Engineer: The target is a bacterial methyltransferase FkbM domain-containing protein: MLATLVGAAEGEAELHLNSANPTVATASADFVAAARDAEGWEGQRWDGTLRRPVTTLDALIARHGLPHFAKLDVEGYEAEALAGLSRPLRGLSFEFTTIQRDVARRCLQRLAALGPYRFNACLGEETRFLFPRPRGAAEMTGWLDALPQTANSGDIYASLEPGRLLP

The starting design is an 83-residue minibinder: MVYFFFPEDVEYSPDDDADHITFDFRIVDQDGNERPLRLDIRVDRDGRVTVRAENAPDDDRIIPLRFGDRTFVVDLAELRRQQ

Here is the predicted structure of the unmutated complex.
């Protein structure tokens, strides 16, 4: 069964399917375009589409309550997911890729508008926070823009309680 | 996927040798599927931390947890590898 999409507003959106590798299905046409010919994404082909219902983080909060922490890994749709959030969460993480740095920049900008967040990050599959002290959104954007393409991906962690982001 | 983490209980059980802290969570995905997560944290008198997990999710990496003035950073992927 394919998951409901999490985006900016309730409705429907197209999910781009990769039949050979279903784990990289995405609602982001820009992700598909960015992955074409990108280092680290060789041979990936999105060969179908399907319309899927879209929910929002606000709707999920209304149904299930305000979480202690939320993890967002929606394959390039992270900025759309955060656009559907109208109130700050205590903590969350979202995935970034170097093929779509603008998605992560928009996420940082959105979170800074929602509350006084501080940030840390992990590269790739690494599990240590990179920064000895949590950073602001502008510092994170500068770090993100300076990453080499070969860093590929990682996770950015955001919190209203910066003590939670210490290594 | 989107996952929400909800704390359900925190239990503190110190003995002469260590502090024992248990966190119970309910994890909910965007389709409303739920699973429990239990973390058992032991902090000995030298400050060494041991963590064990039950039902650790496959795709979560780090959960920052707080108990009192202490923060624990839990790597769920590492805990699964130690099974």
């Amino acid at each position: 069964m394919l998951a409901t999409l999490v985006g900016a507003a309730e409705g429907e959106a197209e999910l781009h399917l990769n039949s050979a590798n279903p784990t990289v299905a995405t609602a982001s046409a820009d992700f598909v375009a960015a992955a074409r010919d990108a280092e680290g994404w060789e041979g990936q082909r999105w060969d179908g589409t399907l319309r899927r219902p879209v929910t929002t983080l606000d709707a999920l909060i209304a149904r299930h309550g305000l979480p202690h922490f939320a993890k967002l890994d929606v394959e390039g749709y992270e900025a759309e997911a955060l656009a559907g959030l109208s109130r700050p969460l205590r903590g969350l993480s979202f995935e970034f890729t170097t093929i779509q740095r603008d998605v992560a920049r928009r996420c940082l900008q959105r979170l800074a508008a929602l509350g006084p967040y501080r940030f840390n990050a992990c590269l790739g599959e690494e599990t240590r926070f990179l920064f000895p002290r949590p950073r602001g959104a502008a510092e994170m954007t500068g770090w993100l823009d300076a990453l080499p393409q070969t860093a590929n991906s990682g996770d950015i962690y955001a919190s209203l309680e910066p003590g939670r982001l210490l290594p | 996927m989107v996952y929400f983490f909800f704390p359900e209980d925190v239990e503190y059980s110190p003995d002469d040798d260590a502090d024992h802290i248990t966190f119970d969570f309910r994890i909910v995905d965007q389709d409303g599927n739920e699973r429990p997560l239990r973390l058992d944290i032991r902090v000995d008198r030298d400050g060494r931390v041991t963590v064990r997990a039950e039902n650790a999710p496959d795709d979560d990496r780090i959960i920052p947890l707080r108990f009192g003035d202490r923060t624990f950073v839990v790597d769920l992927a590492e805990l699964r590898r130690q099974q």

How does it sit?

Analyst: Its first strand pairs with the target's backbone at His68, Phe69, Lys71 and Asp73. Binder Phe4 rests among target Leu57, Leu60, Ile61, Pro67 and Ala70, while a binder loop hydrogen-bonds to target Thr4. All structures and binding effects here are computed, not measured.

Engineer: Binder Met1 pairs with target Asp73, Arg61 has no steady contact, and Arg66 grazes target Glu161 and Arg164. Should M1F+R61P+R66V be avoided?

Analyst: Not necessarily; it's predicted to be neutral, so the start remains the current lead. Phe1 keeps the backbone pairing and adds target Ala3, while neither Pro61 nor Val66 engages the target.

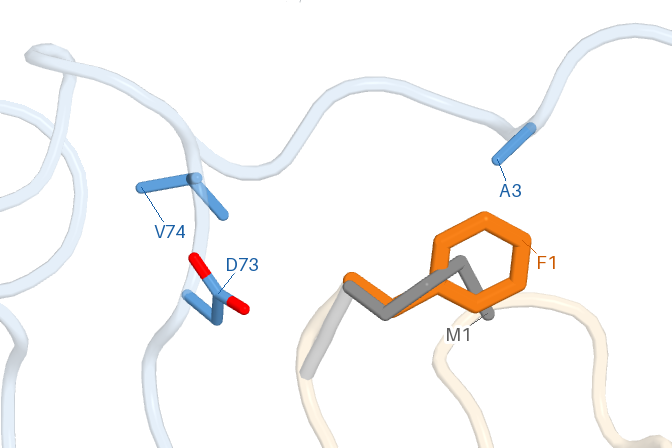
M1F near target Ala3, Asp73 and Val74, with the old side chain gray, the new one orange and target residues blue. Throughout, dashed lines are the polar contacts of just the one model drawn; the text goes by what most predictions agree on, which may be fewer bonds.

Engineer: Binder Ile62 lies against target Thr127, Phe129 and Tyr157. Would I62S likely compromise the hold?

Analyst: Unlikely; the modelled hold stays about the same, and Ile62 stays. Serine only skims the surface, but binder Arg66 and Thr71 gain hydrogen bonds to target Gly163, possibly offsetting the lost packing.

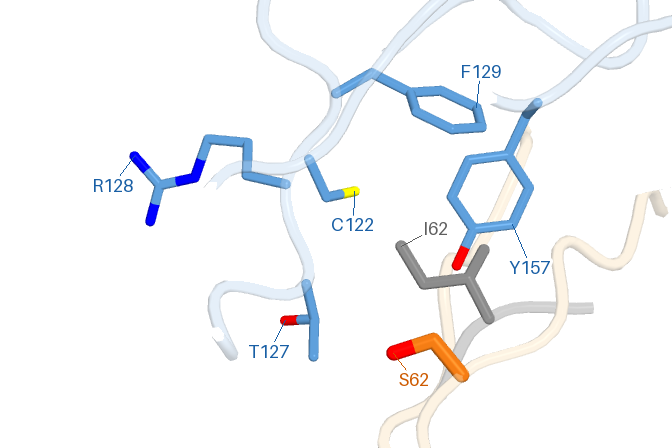
I62S beside target Thr127, Phe129 and Tyr157.

Engineer: Binder Gln30 touches target Ala3, Thr4 and Val6, hydrogen-bonding to Thr4's backbone. Does binding survive Q30L intact?

Analyst: No, predicted binding weakens sharply, so Gln30 stays. Leucine touches only target Val6, and binder Asp31 also loses its bonds to Thr4. The amide probably anchors this loop in a way a hydrocarbon cannot.

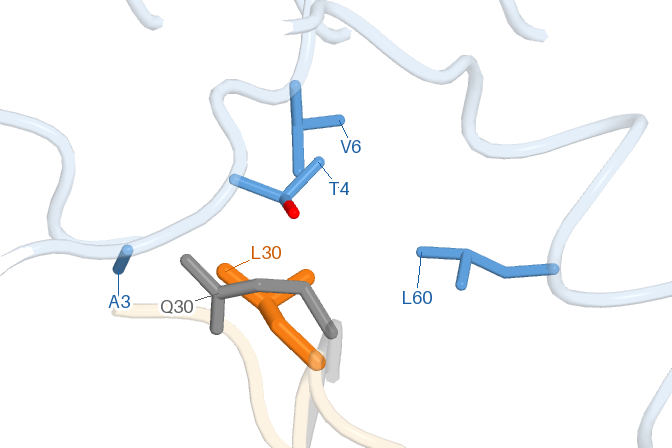
Q30L with target Ala3, Thr4 and Val6.

Engineer: Binder Phe6 covers target His64 through Pro67. Is it true that F6Y+Q30N, which also changes that glutamine, would leave binding unaffected?

Analyst: Yes, essentially unaffected in the prediction, and neither is kept. Tyr6 adds hydrogen bonds to the target backbone at His64 and Gly65. Asn30 retains the bond to target Thr4, suggesting a shorter amide can serve, at least alongside Tyr6.

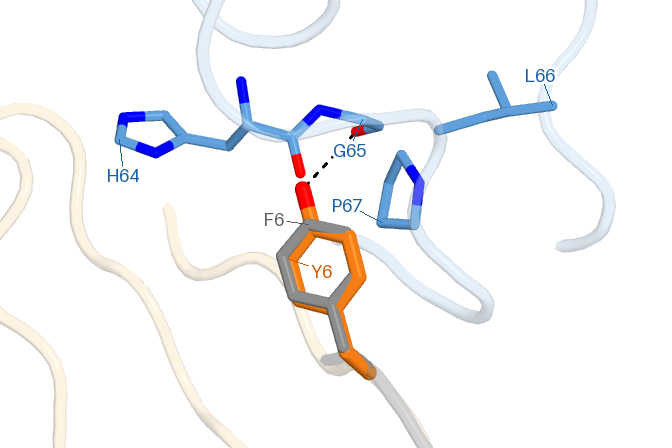
F6Y against target His64, Gly65, Leu66 and Pro67.

Engineer: Binder Pro7 touches target His68. Is P7L expected to be affinity-enhancing or affinity-reducing?

Analyst: Expected to be enhancing, and it becomes the current lead. Leu7 still meets His68, now joined by binder Phe25. Leucine may suit this strand better because, unlike proline, it offers a backbone NH.

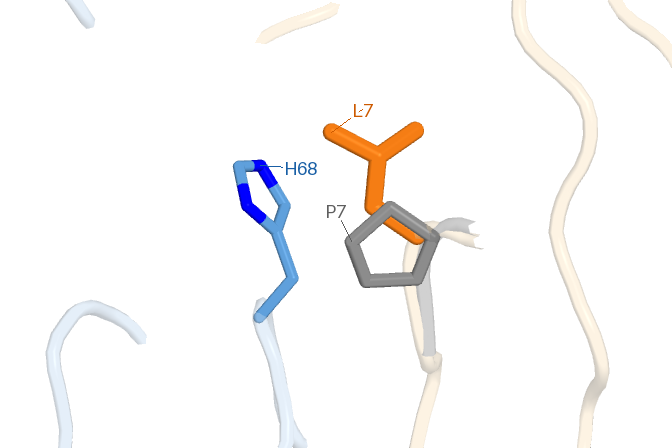
P7L beside target His68.

Engineer: Binder Arg61 now leans on target Lys71. Is the R61V variant predicted to bind more strongly?

Analyst: No, it appears comparable, so the lead stands. Valine keeps that contact and the backbone of binder Asp60 gains a hydrogen bond to Lys71, without evident benefit.

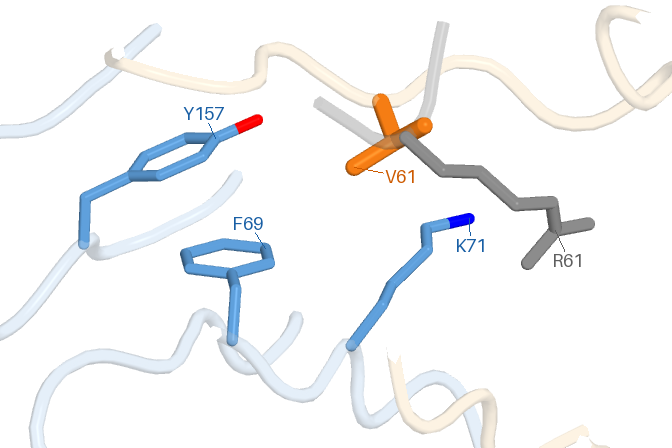
R61V near target Phe69, Lys71 and Tyr157.

Engineer: Binder Phe4 occupies its hydrophobic patch, Asp31 bonds to target Thr4, and Arg66 has no steady partner. Should F4W+D31L+R66P be avoided?

Analyst: Yes, computed binding drops steeply, and the set is discarded. Trp4 loses target Ile61, Leu31 trades hydrogen bonds for packing, and Pro66 meets target His68 and Arg164. An oversized ring, a loosened loop or proline within a strand could each be responsible.

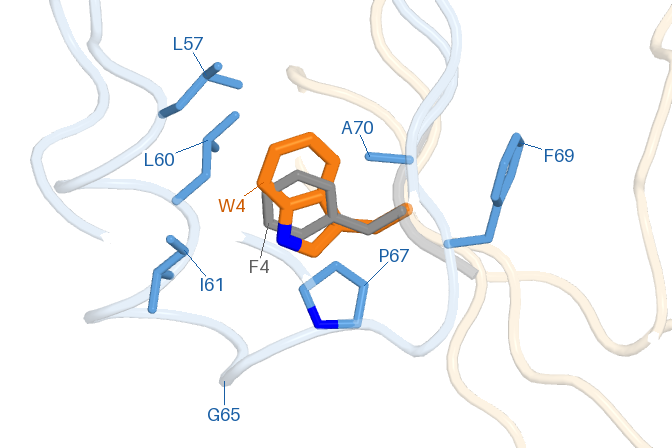
F4W among target Leu57, Leu60, Ile61, Pro67 and Ala70.

Engineer: Binder Arg61 still touches target Lys71, and Asp75 currently has no lasting contact. Would R61V+D75S likely compromise the hold?

Analyst: Unlikely; the hold is predicted to tighten, making this the current lead. Val61 contacts target Phe69 and Lys71, Ser75 meets target Thr127, and binder Ile62 adds target Arg128. Since R61V alone is neutral, the gain seems to need the small, uncharged serine, by itself or with valine.

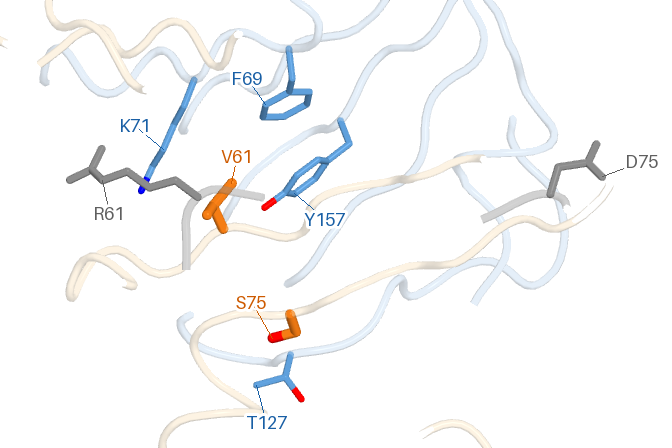
R61V+D75S with target Phe69, Lys71, Thr127 and Tyr157.

Engineer: Binder Val73 rests on target Phe129. Does binding survive V73P intact?

Analyst: Yes, and predicted binding improves, so it is carried forward. Pro73 touches both Phe129 and Pro167 of the target; its compact ring plausibly fits this nonpolar surface better.

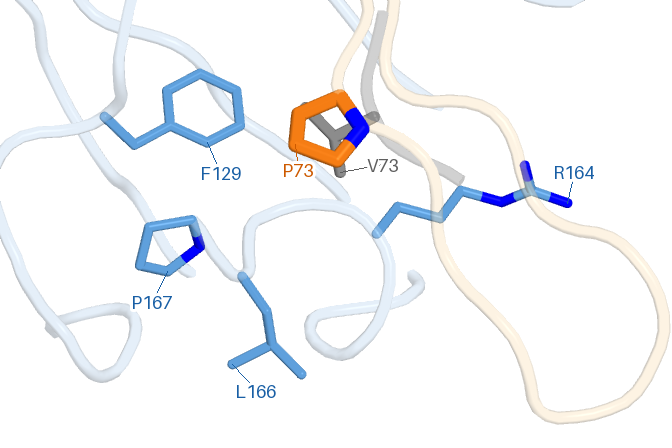
V73P near target Phe129 and Pro167.

Engineer: Binder Val2 contacts target Val6 and Leu72, while Tyr3 pairs with and lies against target Lys71. Would V2Y+Y3Q leave binding unaffected?

Analyst: No, modelled binding drops, and the lead stands. Tyr2 swaps target Leu72 for Leu60, Gln3 keeps only the backbone pairing, and binder Gln30 loses target Thr4 and Val6. Bulk at position 2 may displace the loop, or the missing ring at 3 may matter.

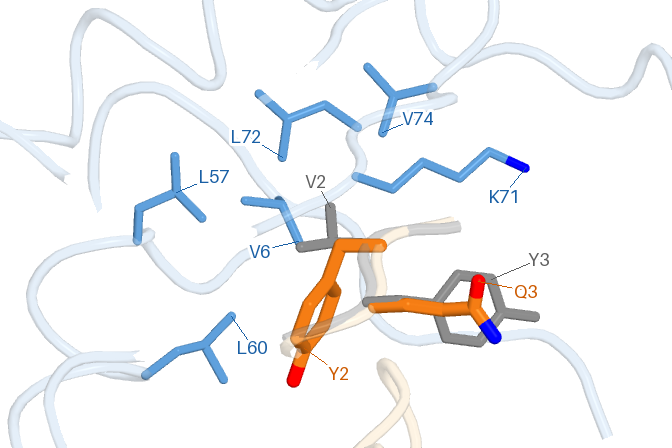
V2Y+Y3Q with target Val6, Leu60, Lys71 and Leu72.

Engineer: Binder Pro64 touches target Phe69 and Arg164, with a backbone hydrogen bond to the latter. Is P64I expected to enhance or reduce affinity?

Analyst: Expected to reduce it, so proline stays. Ile64 keeps Arg164 but exchanges Phe69 for target Phe129, which binder Pro73 loses. The two side chains may compete for one surface.

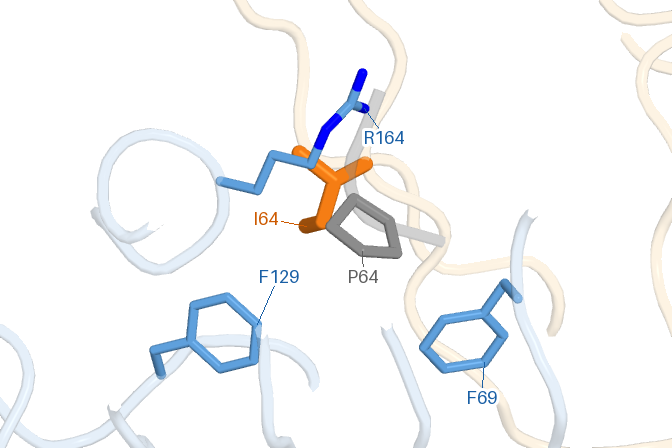
P64I among target Phe69, Phe129 and Arg164.

Engineer: Binder Asp31 bonds to the backbone and side chain of target Thr4. Is the D31Y variant predicted to bind more strongly?

Analyst: No, it appears comparable and isn't adopted. Tyr31 keeps the bond to the backbone and spreads over target Met1, Ala3 and Thr4, perhaps compensating for the other bond.

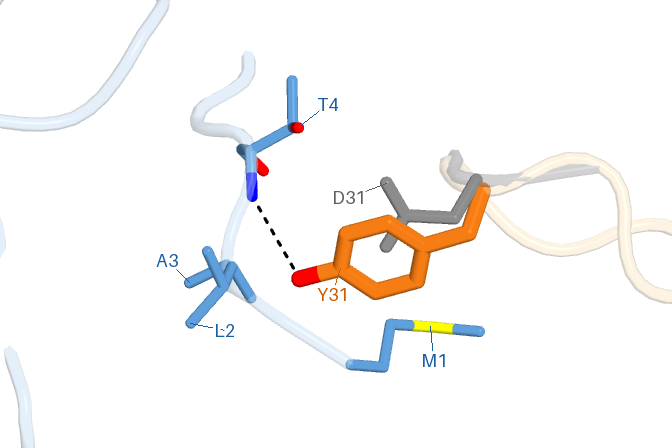
D31Y beside target Met1, Ala3 and Thr4.

Engineer: Binder Arg66 now lies along target Arg164. Should R66L be avoided?

Analyst: Not necessarily; the prediction is neutral, and arginine stays. Leucine makes the same contact, which suggests that this packing needs no charge.

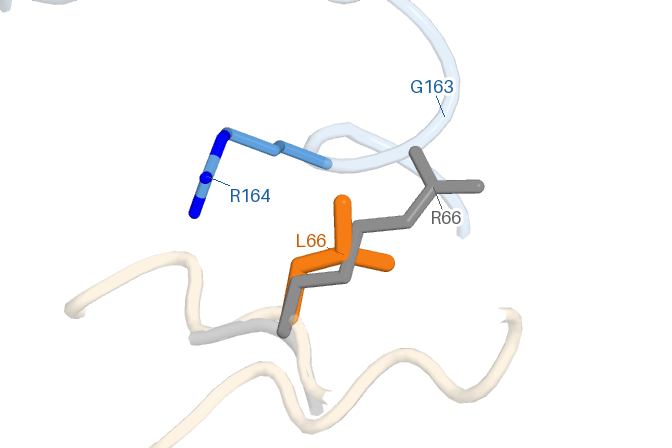
R66L near target Gly163 and Arg164.

Engineer: Binder Asp59 forms a salt bridge with target Lys71, Ile63 has no stable contact, and Thr71 brushes target Gly163 and Leu166. Would D59I+I63L+T71S likely compromise the hold?

Analyst: Unlikely; the computed hold tightens, and this becomes the current lead. Ile59 gives up the salt bridge, but Leu63 reaches target Phe69 and binder Val61 adds target Tyr157. Binder Ser71 and Arg66 both hydrogen-bond to the backbone of target Gly163. These gains apparently outweigh the loss, though this round isolates no single replacement.

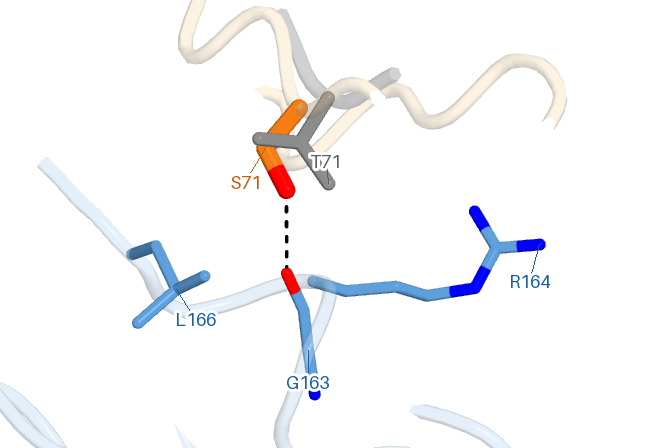
T71S with target Gly163, Arg164 and Leu166.

Engineer: Binder Leu63 and Pro64 now share target Phe69, and Ser71 bonds to target Gly163. Does binding survive L63I+P64F+S71V intact?

Analyst: No, it is predicted to weaken, so none is kept. Ile63 loses contact, Phe64 lies on target Phe129, Tyr157 and Arg164, and Val71 has no hydroxyl for Gly163. Binder Ile62 also sheds contacts. Leaving Phe69 may contribute, as with P64I, but the effects can't be separated.

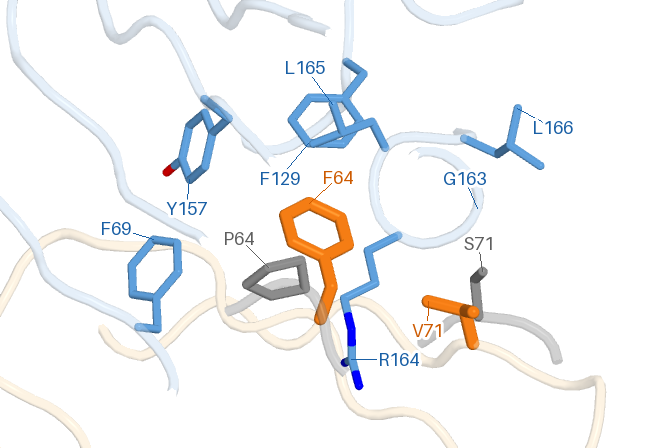
P64F+S71V near target Phe69, Phe129, Tyr157, Gly163 and Arg164.

Engineer: Binder Tyr3 meets target Lys71, while Gln30 and Arg66 bond to target Thr4 and Gly163 respectively. Is it true that Y3F+Q30E+R66L would leave binding unaffected?

Analyst: No, predicted binding falls sharply, and the lead stands. The binder shifts position: Phe3 retains its contacts, but Glu30 loses the Thr4 bond and Leu66 disengages. Charged glutamate, like leucine, lacks a side-chain hydrogen-bond donor, making it a plausible but unproven cause.

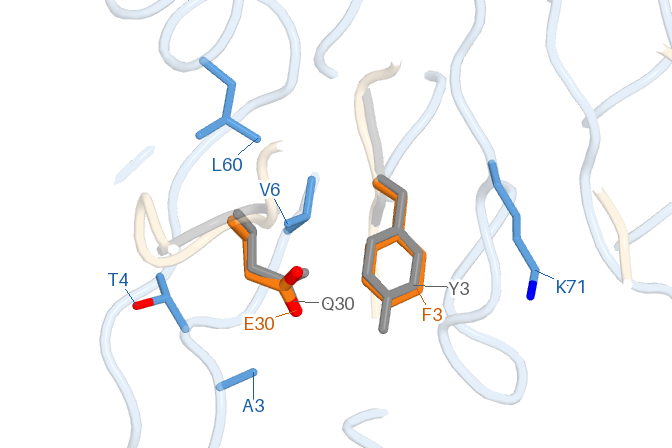
Y3F+Q30E with target Ala3, Thr4, Val6 and Lys71.

Engineer: Which design ranks best overall?

Analyst: The one carrying P7L+D59I+R61V+I63L+T71S+V73P+D75S, predicted to bind far better than the start, with a confidently modelled interface: MVYFFFLEDVEYSPDDDADHITFDFRIVDQDGNERPLRLDIRVDRDGRVTVRAENAPDIDVILPLRFGDRSFPVSLAELRRQQ

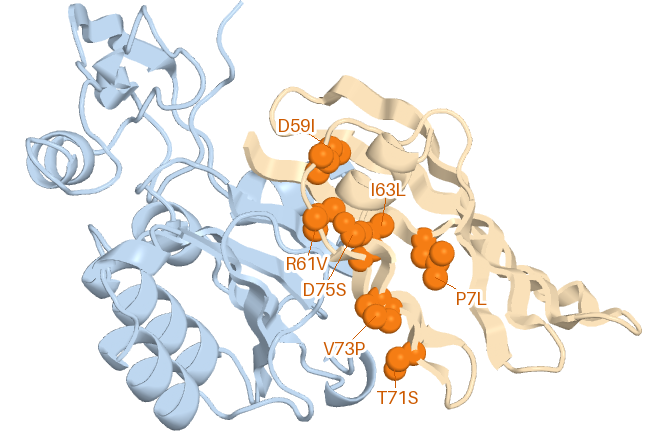
The whole final complex, with the target pale blue, the binder pale orange and side chains that differ from the start as orange spheres.

Engineer: What does this target want from a binder?

Analyst: The predictions favor a strand paired along target His68 to Asp73, carrying valine at binder position 2, aromatic rings at 3 through 6 and leucine at 7. Beside it, they favor an amide at binder position 30 that can bond to the backbone of target Thr4.

They also favor compact nonpolar side chains at binder positions 61, 63 and 64 around target Phe69, with proline at 64, and another proline at 73 against target Phe129 and Pro167. Serines at binder 71 and 75 suit target Gly163 and Thr127, though support for them, as for Val61 and Leu63, comes from combined replacements. Binder positions 31, 62 and 66 tolerate some change.

The predictions argue against leucine at 30 and isoleucine at 64. From combinations only, they also caution against extra bulk at 2, 4 or 64, losing the ring at 3, and glutamate at 30.